# Antibody mutations at the interface with an Acinetobacter DUF551 protein

The target is a DUF551 domain-containing protein from Acinetobacter. Its binding site consists mostly of loops, rich in acidic residues, beside an aromatic patch on a helix. The binder is an antibody Fv.

Target sequence: MFSNWIEIEDESPVDKGEVLLYLDDGTMGFGELIDCQTYIRMRFNGTSKALEYWNHKPTHWAYKPEPP

Starting Fv: VH: QVQLVQSGAEVKKPGASVKVSCKAFGYTFTTYLIHWVRQAPGQGLEWVGWISPKNGKTRYAQKFQGRVTMTRDTSISTAYMELSRLRSDDTAVYYCARGEYDPLIGPDSWGQGTMVTVSS VL: DIQMTQSPSSVSASVGDRVTIACQASQYIRKILNWYQQRPGKAPQLLIYKASRLESGVPSRFSGSGSGTDFTLTINSLQPEDFATYYCQQGYDPPLTFGGGTKLEIK

Co-folded model of the target and the binder:
């Protein structure tokens, strides 16, 4: 099984725009680090929600797949 | 090329306030956190808090909550820390430091420090 | 808050010696542990980040290891410029906290 997950400790997703994020509470979705990396803007079914970074720490990320 | 330049030493009496400035050079001020860290004479390092220059949001160590205010002026790339109701155990060198672009790397570019002495 | 305990608080050593400094976190911090060197009268300087990564310009005689709660800074073949105070610091969960420091003195 291949995984495209990148550990956030190895390479930061800062400057990558919206990426696939995996958070320390098991939440997964498209998101972007914002506001000096203090918040994560996550998408949920067409809406977005700002989460405080240290309360919802990302552990892994992946590049978005190219659109079909 | 990143440089943080702090305001000069201050001598204050107990009960007064002090405001230390930190001017940033060599990078885009609004994209990196500014941390404040202090060091009492002969002692270790103690984190005071951070400010996001982008939107002015702050986080303070609980010990300083209610006595510290961090602000910034993005037009002059300058962060400020004000500590009120000073007491003798607030005597310390106060550093500003830029948080690295990757938030998991600690503050890596430090100002020269500002000595604040609180004495009667 | 996460407490960081450094040991020893001081160590005397000679040029050419190998020195190991320990740092223990009061709870799991993954690898989010930094090491700083502070020379007298100067601001701290980042040596090692993410437990084991050398900051640019740091000599290879410095190394870091550990994960979870137990971390080590090792200096191989001490040089005269290495006599300073060393601090560990966790960045996993605010407030950011530092170890109490380890003063490295010339014997």
């Amino acid at each position: 099984m291949f995984s495209n997950w990148i550990e956030i400790e190895d390479e930061s997703p800062v400057d990558k725009g919206e990426v696939l994020l995996y958070l320390d509470d098991g939440t997964m979705g498209f998101g972007e680090l914002i506001d000096c990396q203090t918040y994560i803007r996550m998408r949920f079914n067409g809406t977005s929600k700002a989460l405080e970074y240290w309360n919802h720490k990302p552990t892994h990320w992946a590049y978005k797949p190219e659109p079909p | 090329q990143v440089q943080l330049v702090q305001s000069g030493a201050e001598v204050k009496k107990p009960g007064a306030s002090v405001k230390v400035s930190c001017k940033a050079f060599g990078y885009t001020f609004t994209t990196y956190l500014i941390h404040w860290v202090r060091q009492a004479p002969g002692q270790g390092l103690e984190w005071v808090g951070w400010i996001s220059p982008k939107n002015g949001k702050t986080r303070y160590a609980q010990k300083f909550q209610g006595r510290v205010t961090m602000t910034r002026d993005t037009s002059i790339s300058t962060a400020y820390m004000e500590l009120s109701r000073l007491r003798s155990d607030d005597t310390a060198v106060y550093y500003c430091a830029r948080g690295e672009y990757d938030p998991l790397i600690g503050p890596d570019s430090w100002g020269q420090g500002t000595m604040v002495t609180v004495s009667s | 808050d996460i407490q960081m305990t450094q040991s020893p608080s001081s160590v005397s050593a000679s040029v050419g010696d190998r020195v190991t400094i320990a740092c223990q976190a009061s709870q799991y911090i993954r690898k989010i542990l930094n090491w700083y060197q502070q020379r007298p009268g100067k601001a701290p300087q980042l040596l090692i980040y993410k437990a084991s990564r050398l900051e640019s310009g740091v000599p290879s005689r410095f190394s870091g290891s550990g994960s979870g709660t137990d971390f080590t800074l090792t200096i191989n073949s001490l040089q005269p410029e290495d006599f300073a105070t060393y601090y560990c610091q966790q960045g996993y969960d605010p407030p950011l906290t530092f170890g109490g420091g380890t003063k490295l003195e010339i014997k």

All structures and effects are computed by structure prediction, and none is measured in the laboratory. Residues are numbered sequentially along each chain, without an antibody numbering scheme. Each design is made from, and compared with, the best one so far, called the working design.

## Around target W54 and C36

Light-chain P94L replaces a CDR-L3 proline that rests against target W54. After this mutation, the predicted affinity is about the same. Leucine keeps the contact, and the backbone of light-chain G91 gains a hydrogen bond to the same tryptophan. Either nonpolar side chain seems adequate, and proline is retained.

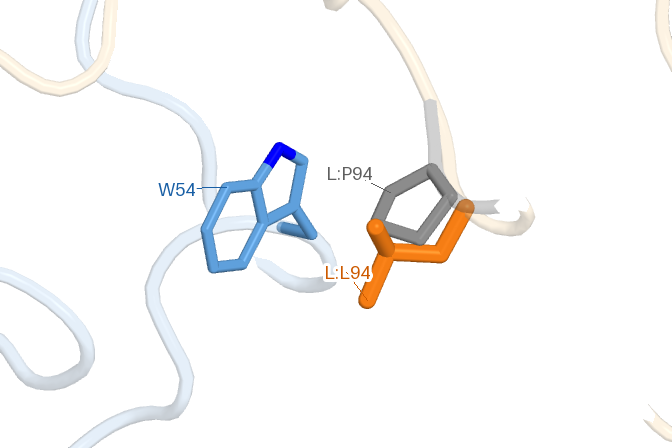
Light-chain P94L beside target W54, with the old side chain in gray, the new one in orange and the target in blue. Throughout, dashed lines are the polar contacts of just the one model drawn; the discussion ignores those that don't recur across predictions.

Heavy-chain T31D adds a charge in CDR-H1, where threonine only grazes target C36 and Q37. The mutation likely leaves predicted complex formation essentially unaffected. Aspartate is equally peripheral, which may explain the tolerance, although heavy-chain Y101 loses its hydrogen bond and packing with target D15. Threonine stays.

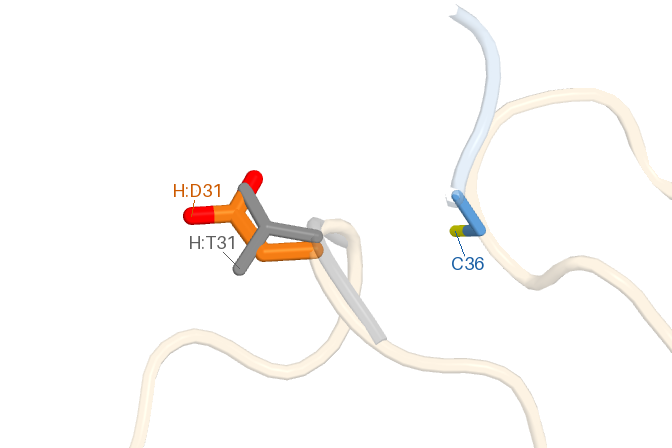
Heavy-chain T31D near target C36.

## Along the target loop from I8 to D15

Heavy-chain L104K changes a CDR-H3 leucine that lies against target I8 and E9. Against the working design, this variant loses heavily on predicted affinity and is set aside. It cannot be placed reliably on the target, so its contacts are unknown. Although lysine could in principle pair with target E9, the position probably needs nonpolar packing more.

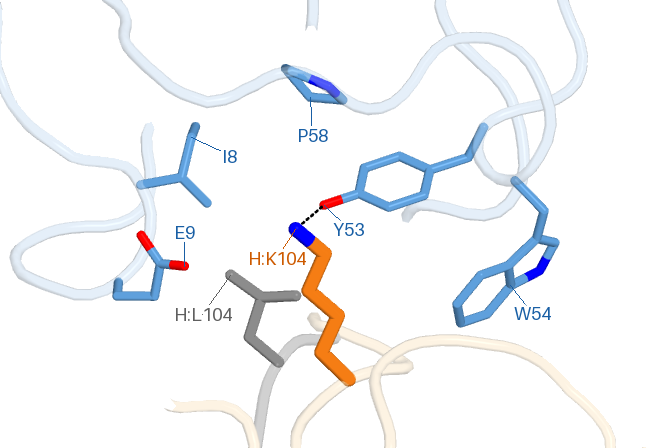
Heavy-chain L104K with target I8, E9, Y53 and W54.

Heavy-chain L104Q offers target I8 and E9 a neutral amide in place of the same leucine. Its effect on the binder is to lower predicted affinity, though less than lysine does. The binding geometry is again uncertain. Together, the two designs suggest that polarity is costly here and a positive charge costlier, and leucine remains.

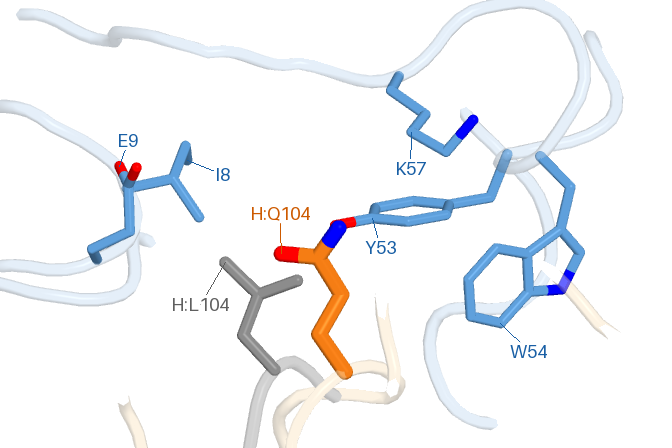
Heavy-chain L104Q with target I8, E9, Y53 and W54.

Light-chain I32D puts an acid in CDR-L1, where isoleucine contacts target E9. After this mutation, the modelled affinity is far lower, and isoleucine is kept. No dependable complex emerges, but a plausible cause is the exchange of nonpolar packing for repulsion between neighboring carboxylates.

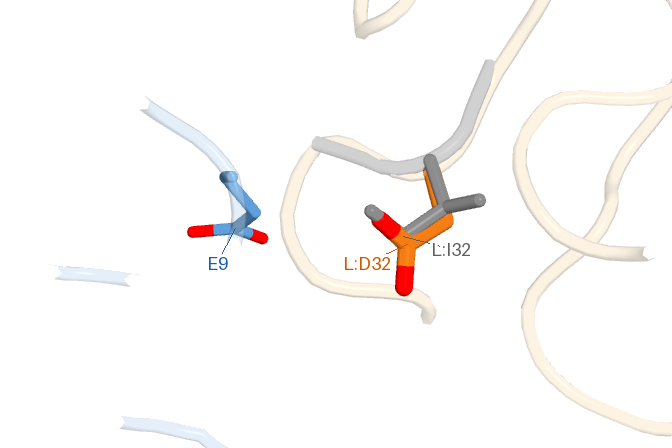
Light-chain I32D beside target E9, with the variant overlaid on the working design's pose.

Heavy-chain Y101E replaces a CDR-H3 tyrosine that covers target V14 and D15 and hydrogen-bonds to the latter. The mutation is predicted to disfavor complex formation strongly and is dropped. Its contacts cannot be assigned, but glutamate would remove the ring from target V14 and probably repel D15.

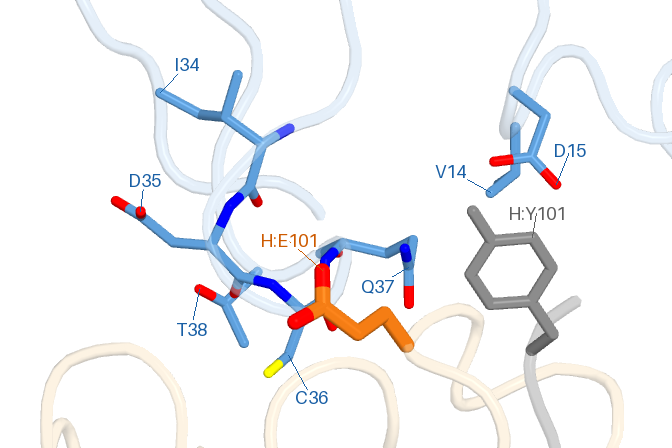
Heavy-chain Y101E overlaid on the working design's pose, near target V14, D15 and Q37.

Heavy-chain P53E and D102E together alter a CDR-H2 proline that brushes target C36 and a CDR-H3 aspartate that sits against target S12. Against the working design, the pair loses by a wide margin on predicted affinity, and neither is kept. The model finds no convincing arrangement. Added charge near an acidic surface, a loosened loop or the longer side chain at heavy-chain position 102 could each be responsible.

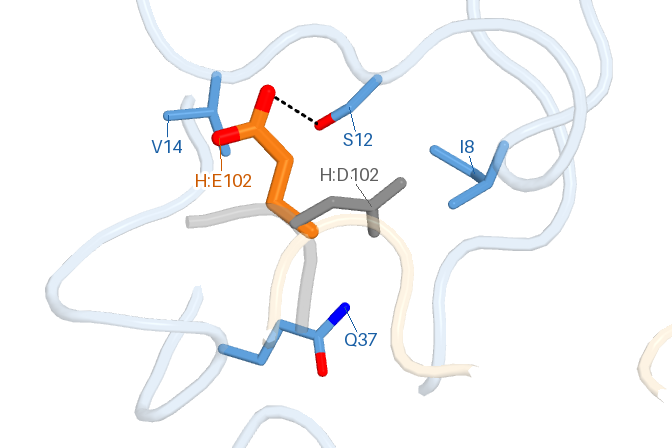
Heavy-chain D102E with target I8, S12, V14 and Q37.

Heavy-chain D102H and light-chain I32T change residues that touch target S12 and E9, respectively. Together they lower the binder's predicted affinity and are not adopted. No trustworthy geometry is available. The result would fit a preference for a nonpolar residue at light-chain position 32, but the histidine may matter as much.

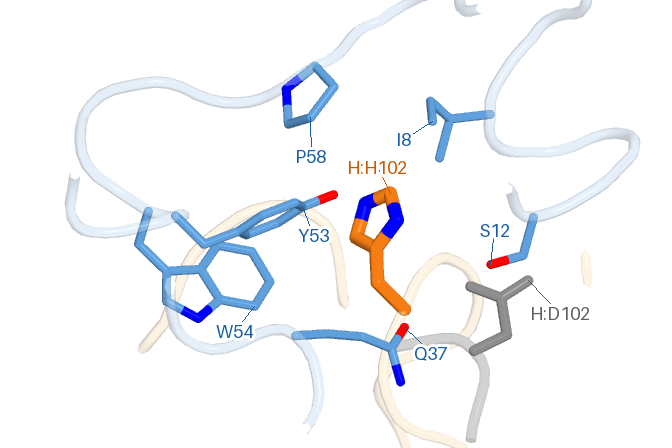
Heavy-chain D102H with target I8, S12, Q37 and Y53.

Light-chain K50N shortens a CDR-L2 lysine that runs along target E9 and hydrogen-bonds to its backbone. After this mutation, the expected affinity is lower, so the starting Fv is still the working design. The new contacts are uncertain, but asparagine may fall short of the backbone, and it offers this acidic loop no positive charge.

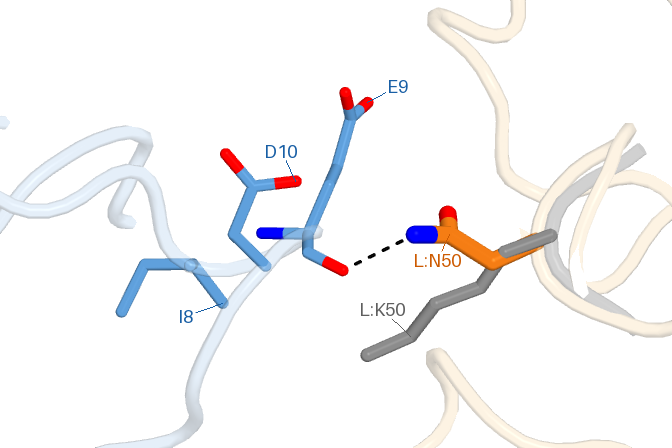
Light-chain K50N facing target I8, E9 and D10.

## CDR-L3 and CDR-H3 at target W54 and D15

Light-chain G91F adds an aromatic ring to CDR-L3, where glycine scarcely reaches target W54. The mutation likely favors complex formation, according to the prediction, and enters the working design. Phenylalanine packs against the tryptophan, and its backbone hydrogen-bonds to it. Better coverage of the indole may help, since a similar backbone bond accompanies light-chain P94L without a gain.

The heavy-chain contacts also shift, which complicates that explanation. Heavy-chain T31 and D102 gain hydrogen bonds to target Q37 and Y53, respectively, and heavy-chain K54 meets target D35, while some packing on target I8, D15 and Y39 is lost.

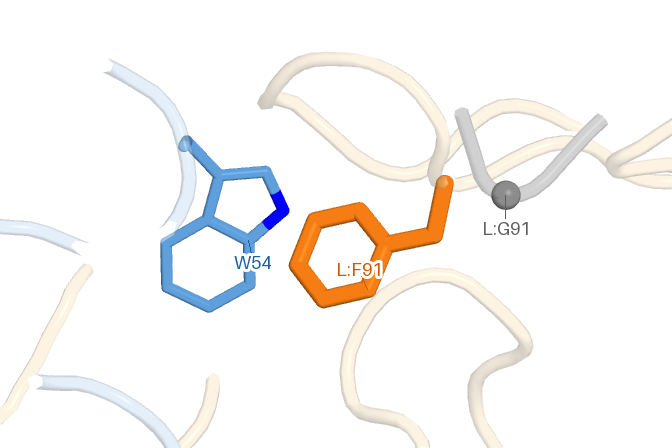
Light-chain G91F beside target W54.

Heavy-chain Y101R replaces the tyrosine that now lies against target S12 and V14. Against the working design, this variant wins on predicted affinity and is carried forward. Arginine keeps contact with target V14, forms a salt bridge with D15 and bonds through its own backbone to Q37. Neighboring CDR-H3 residues gain packing on target I8, S12 and L33, while the newly acquired contacts of heavy-chain T31, K54 and D102 disappear. The opposite outcomes for arginine and glutamate point to charge complementarity with target D15.

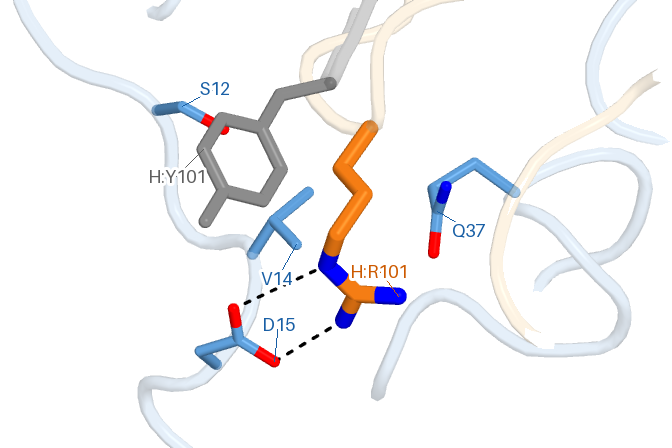
Heavy-chain Y101R with target S12, V14, D15 and Q37.

Heavy-chain L33F and R101P enlarge a CDR-H1 leucine seated on target C36 and T38 and remove the arginine that engages target V14, D15 and Q37. The pair is predicted to disfavor complex formation greatly and is rejected. Phenylalanine retains target C36 but loses T38, and proline keeps only the backbone bond to Q37. The missing salt bridge is a likely contributor, although its effect cannot be separated from that of the bulkier ring.

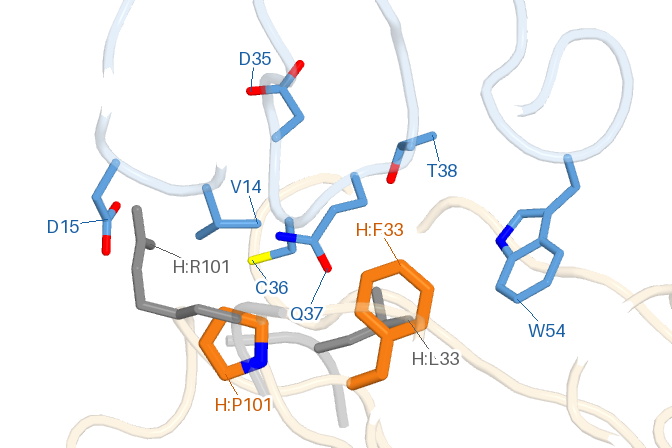
Heavy-chain L33F and R101P with target V14, D15, C36, Q37 and T38.

## CDR-H2 across target D35 to T38 and W54

Heavy-chain S52H enlarges a serine that nestles against target C36. What this does to the binder is lower its predicted affinity, so serine stays. Histidine contacts target D35 and C36 and hydrogen-bonds to their backbones. However, heavy-chain W50 leaves target T38, and heavy-chain N55 and R101 lose their hydrogen bonds to target D35 and Q37. The larger residue appears to make its contacts at the expense of others.

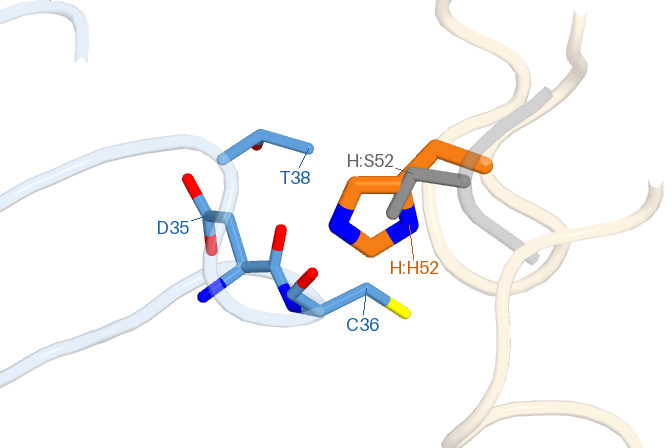
Heavy-chain S52H with target D35, C36 and T38.

Heavy-chain W50Y and light-chain F91N change aromatic residues that both rest on target W54, the former also touching target T38. After these mutations, the predicted affinity is higher, and both join the working design. Tyrosine preserves the packing and adds a hydrogen bond to target W54, which asparagine only skims. The new bond may outweigh the lost phenylalanine contact, but neither mutation is tested alone. An aromatic residue at light-chain position 91 is evidently dispensable in this combination.

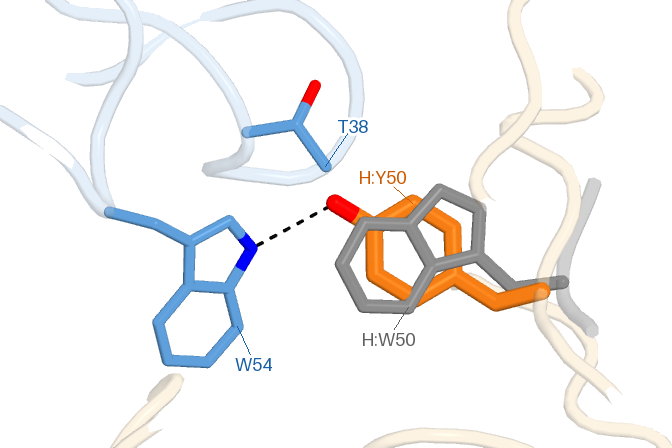
Heavy-chain W50Y with target T38 and W54.

Heavy-chain K54W replaces a lysine in marginal contact with target D35 and C36. The mutation likely leaves modelled complex formation about the same and is not taken up. Tryptophan lies against target D35 and hydrogen-bonds to it, so the contacts alone do not explain the absence of a gain.

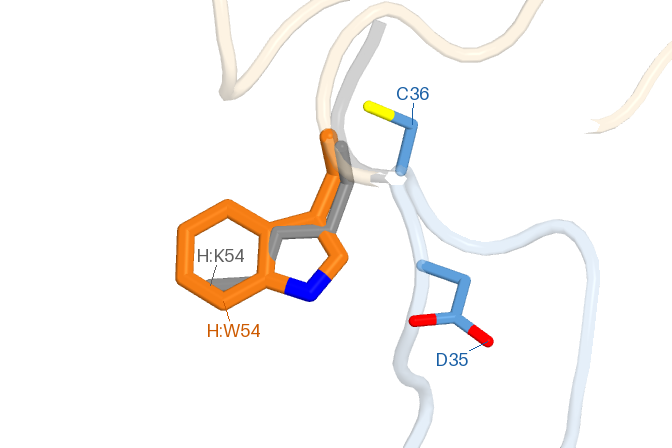
Heavy-chain K54W with target D35 and C36.

## CDR-H3 and CDR-L2 at target Y53 and E9

Heavy-chain P103I and light-chain K50F replace a proline set against target Q37 and Y53 and the lysine bonded to the backbone of target E9. Against the working design, this variant loses substantially on predicted affinity and is discarded. Isoleucine extends the packing to target T38 and W54, while phenylalanine touches E9 without the hydrogen bond. Heavy-chain S52, R101 and L104 lose contacts with target C36, Q37 and I8, respectively. Removing the lysine probably hurts, as light-chain K50N suggests, and losing the proline may also reshape CDR-H3.

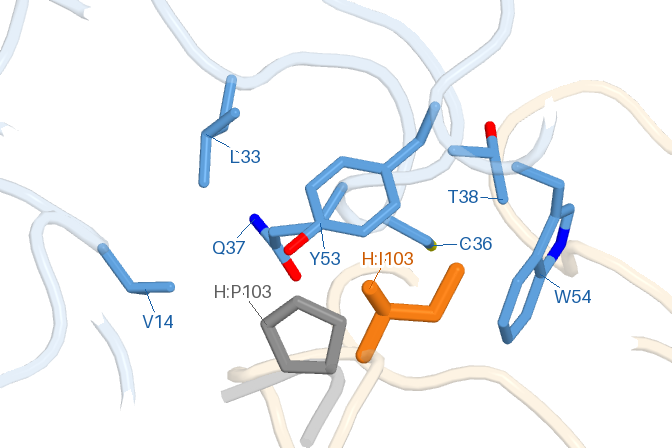
Heavy-chain P103I with target Q37, T38, Y53 and W54.

## The interface as a whole

The best design carries heavy-chain W50Y and Y101R with light-chain G91N, and its predicted affinity is far above that of the starting Fv.

Final Fv: VH: QVQLVQSGAEVKKPGASVKVSCKAFGYTFTTYLIHWVRQAPGQGLEWVGYISPKNGKTRYAQKFQGRVTMTRDTSISTAYMELSRLRSDDTAVYYCARGERDPLIGPDSWGQGTMVTVSS VL: DIQMTQSPSSVSASVGDRVTIACQASQYIRKILNWYQQRPGKAPQLLIYKASRLESGVPSRFSGSGSGTDFTLTINSLQPEDFATYYCQQNYDPPLTFGGGTKLEIK

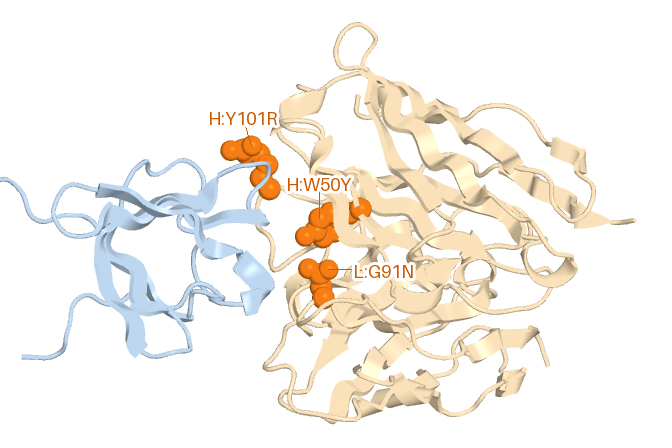
The final complex, with the target in pale blue, the binder in pale orange and side chains that differ from the start as orange spheres.

The predictions favor positive side chains facing the target's acids. Heavy-chain R101 pairs with target D15, heavy-chain R59 with target E52 and light-chain R30 with target E9, whose backbone also bonds to light-chain K50 and R53. The charges are reversed where light-chain D93 meets target K57. Among these, only heavy-chain position 101 and light-chain position 50 are tested by mutation.

For packing, the predictions favor nonpolar leucine at heavy-chain position 104, against target I8 and E9, and an aromatic ring at heavy-chain position 50, against target T38 and W54. Tyrosine there, combined with light-chain N91, ranks best. A small residue suits heavy-chain position 52 beside target C36. Heavy-chain L33 and P103 also appear worth keeping, though that evidence comes from paired mutations.

The changes predicted to be worth avoiding are acids at heavy-chain position 101 or light-chain position 32, polar residues at heavy-chain position 104, loss of light-chain K50, and added bulk that displaces existing contacts.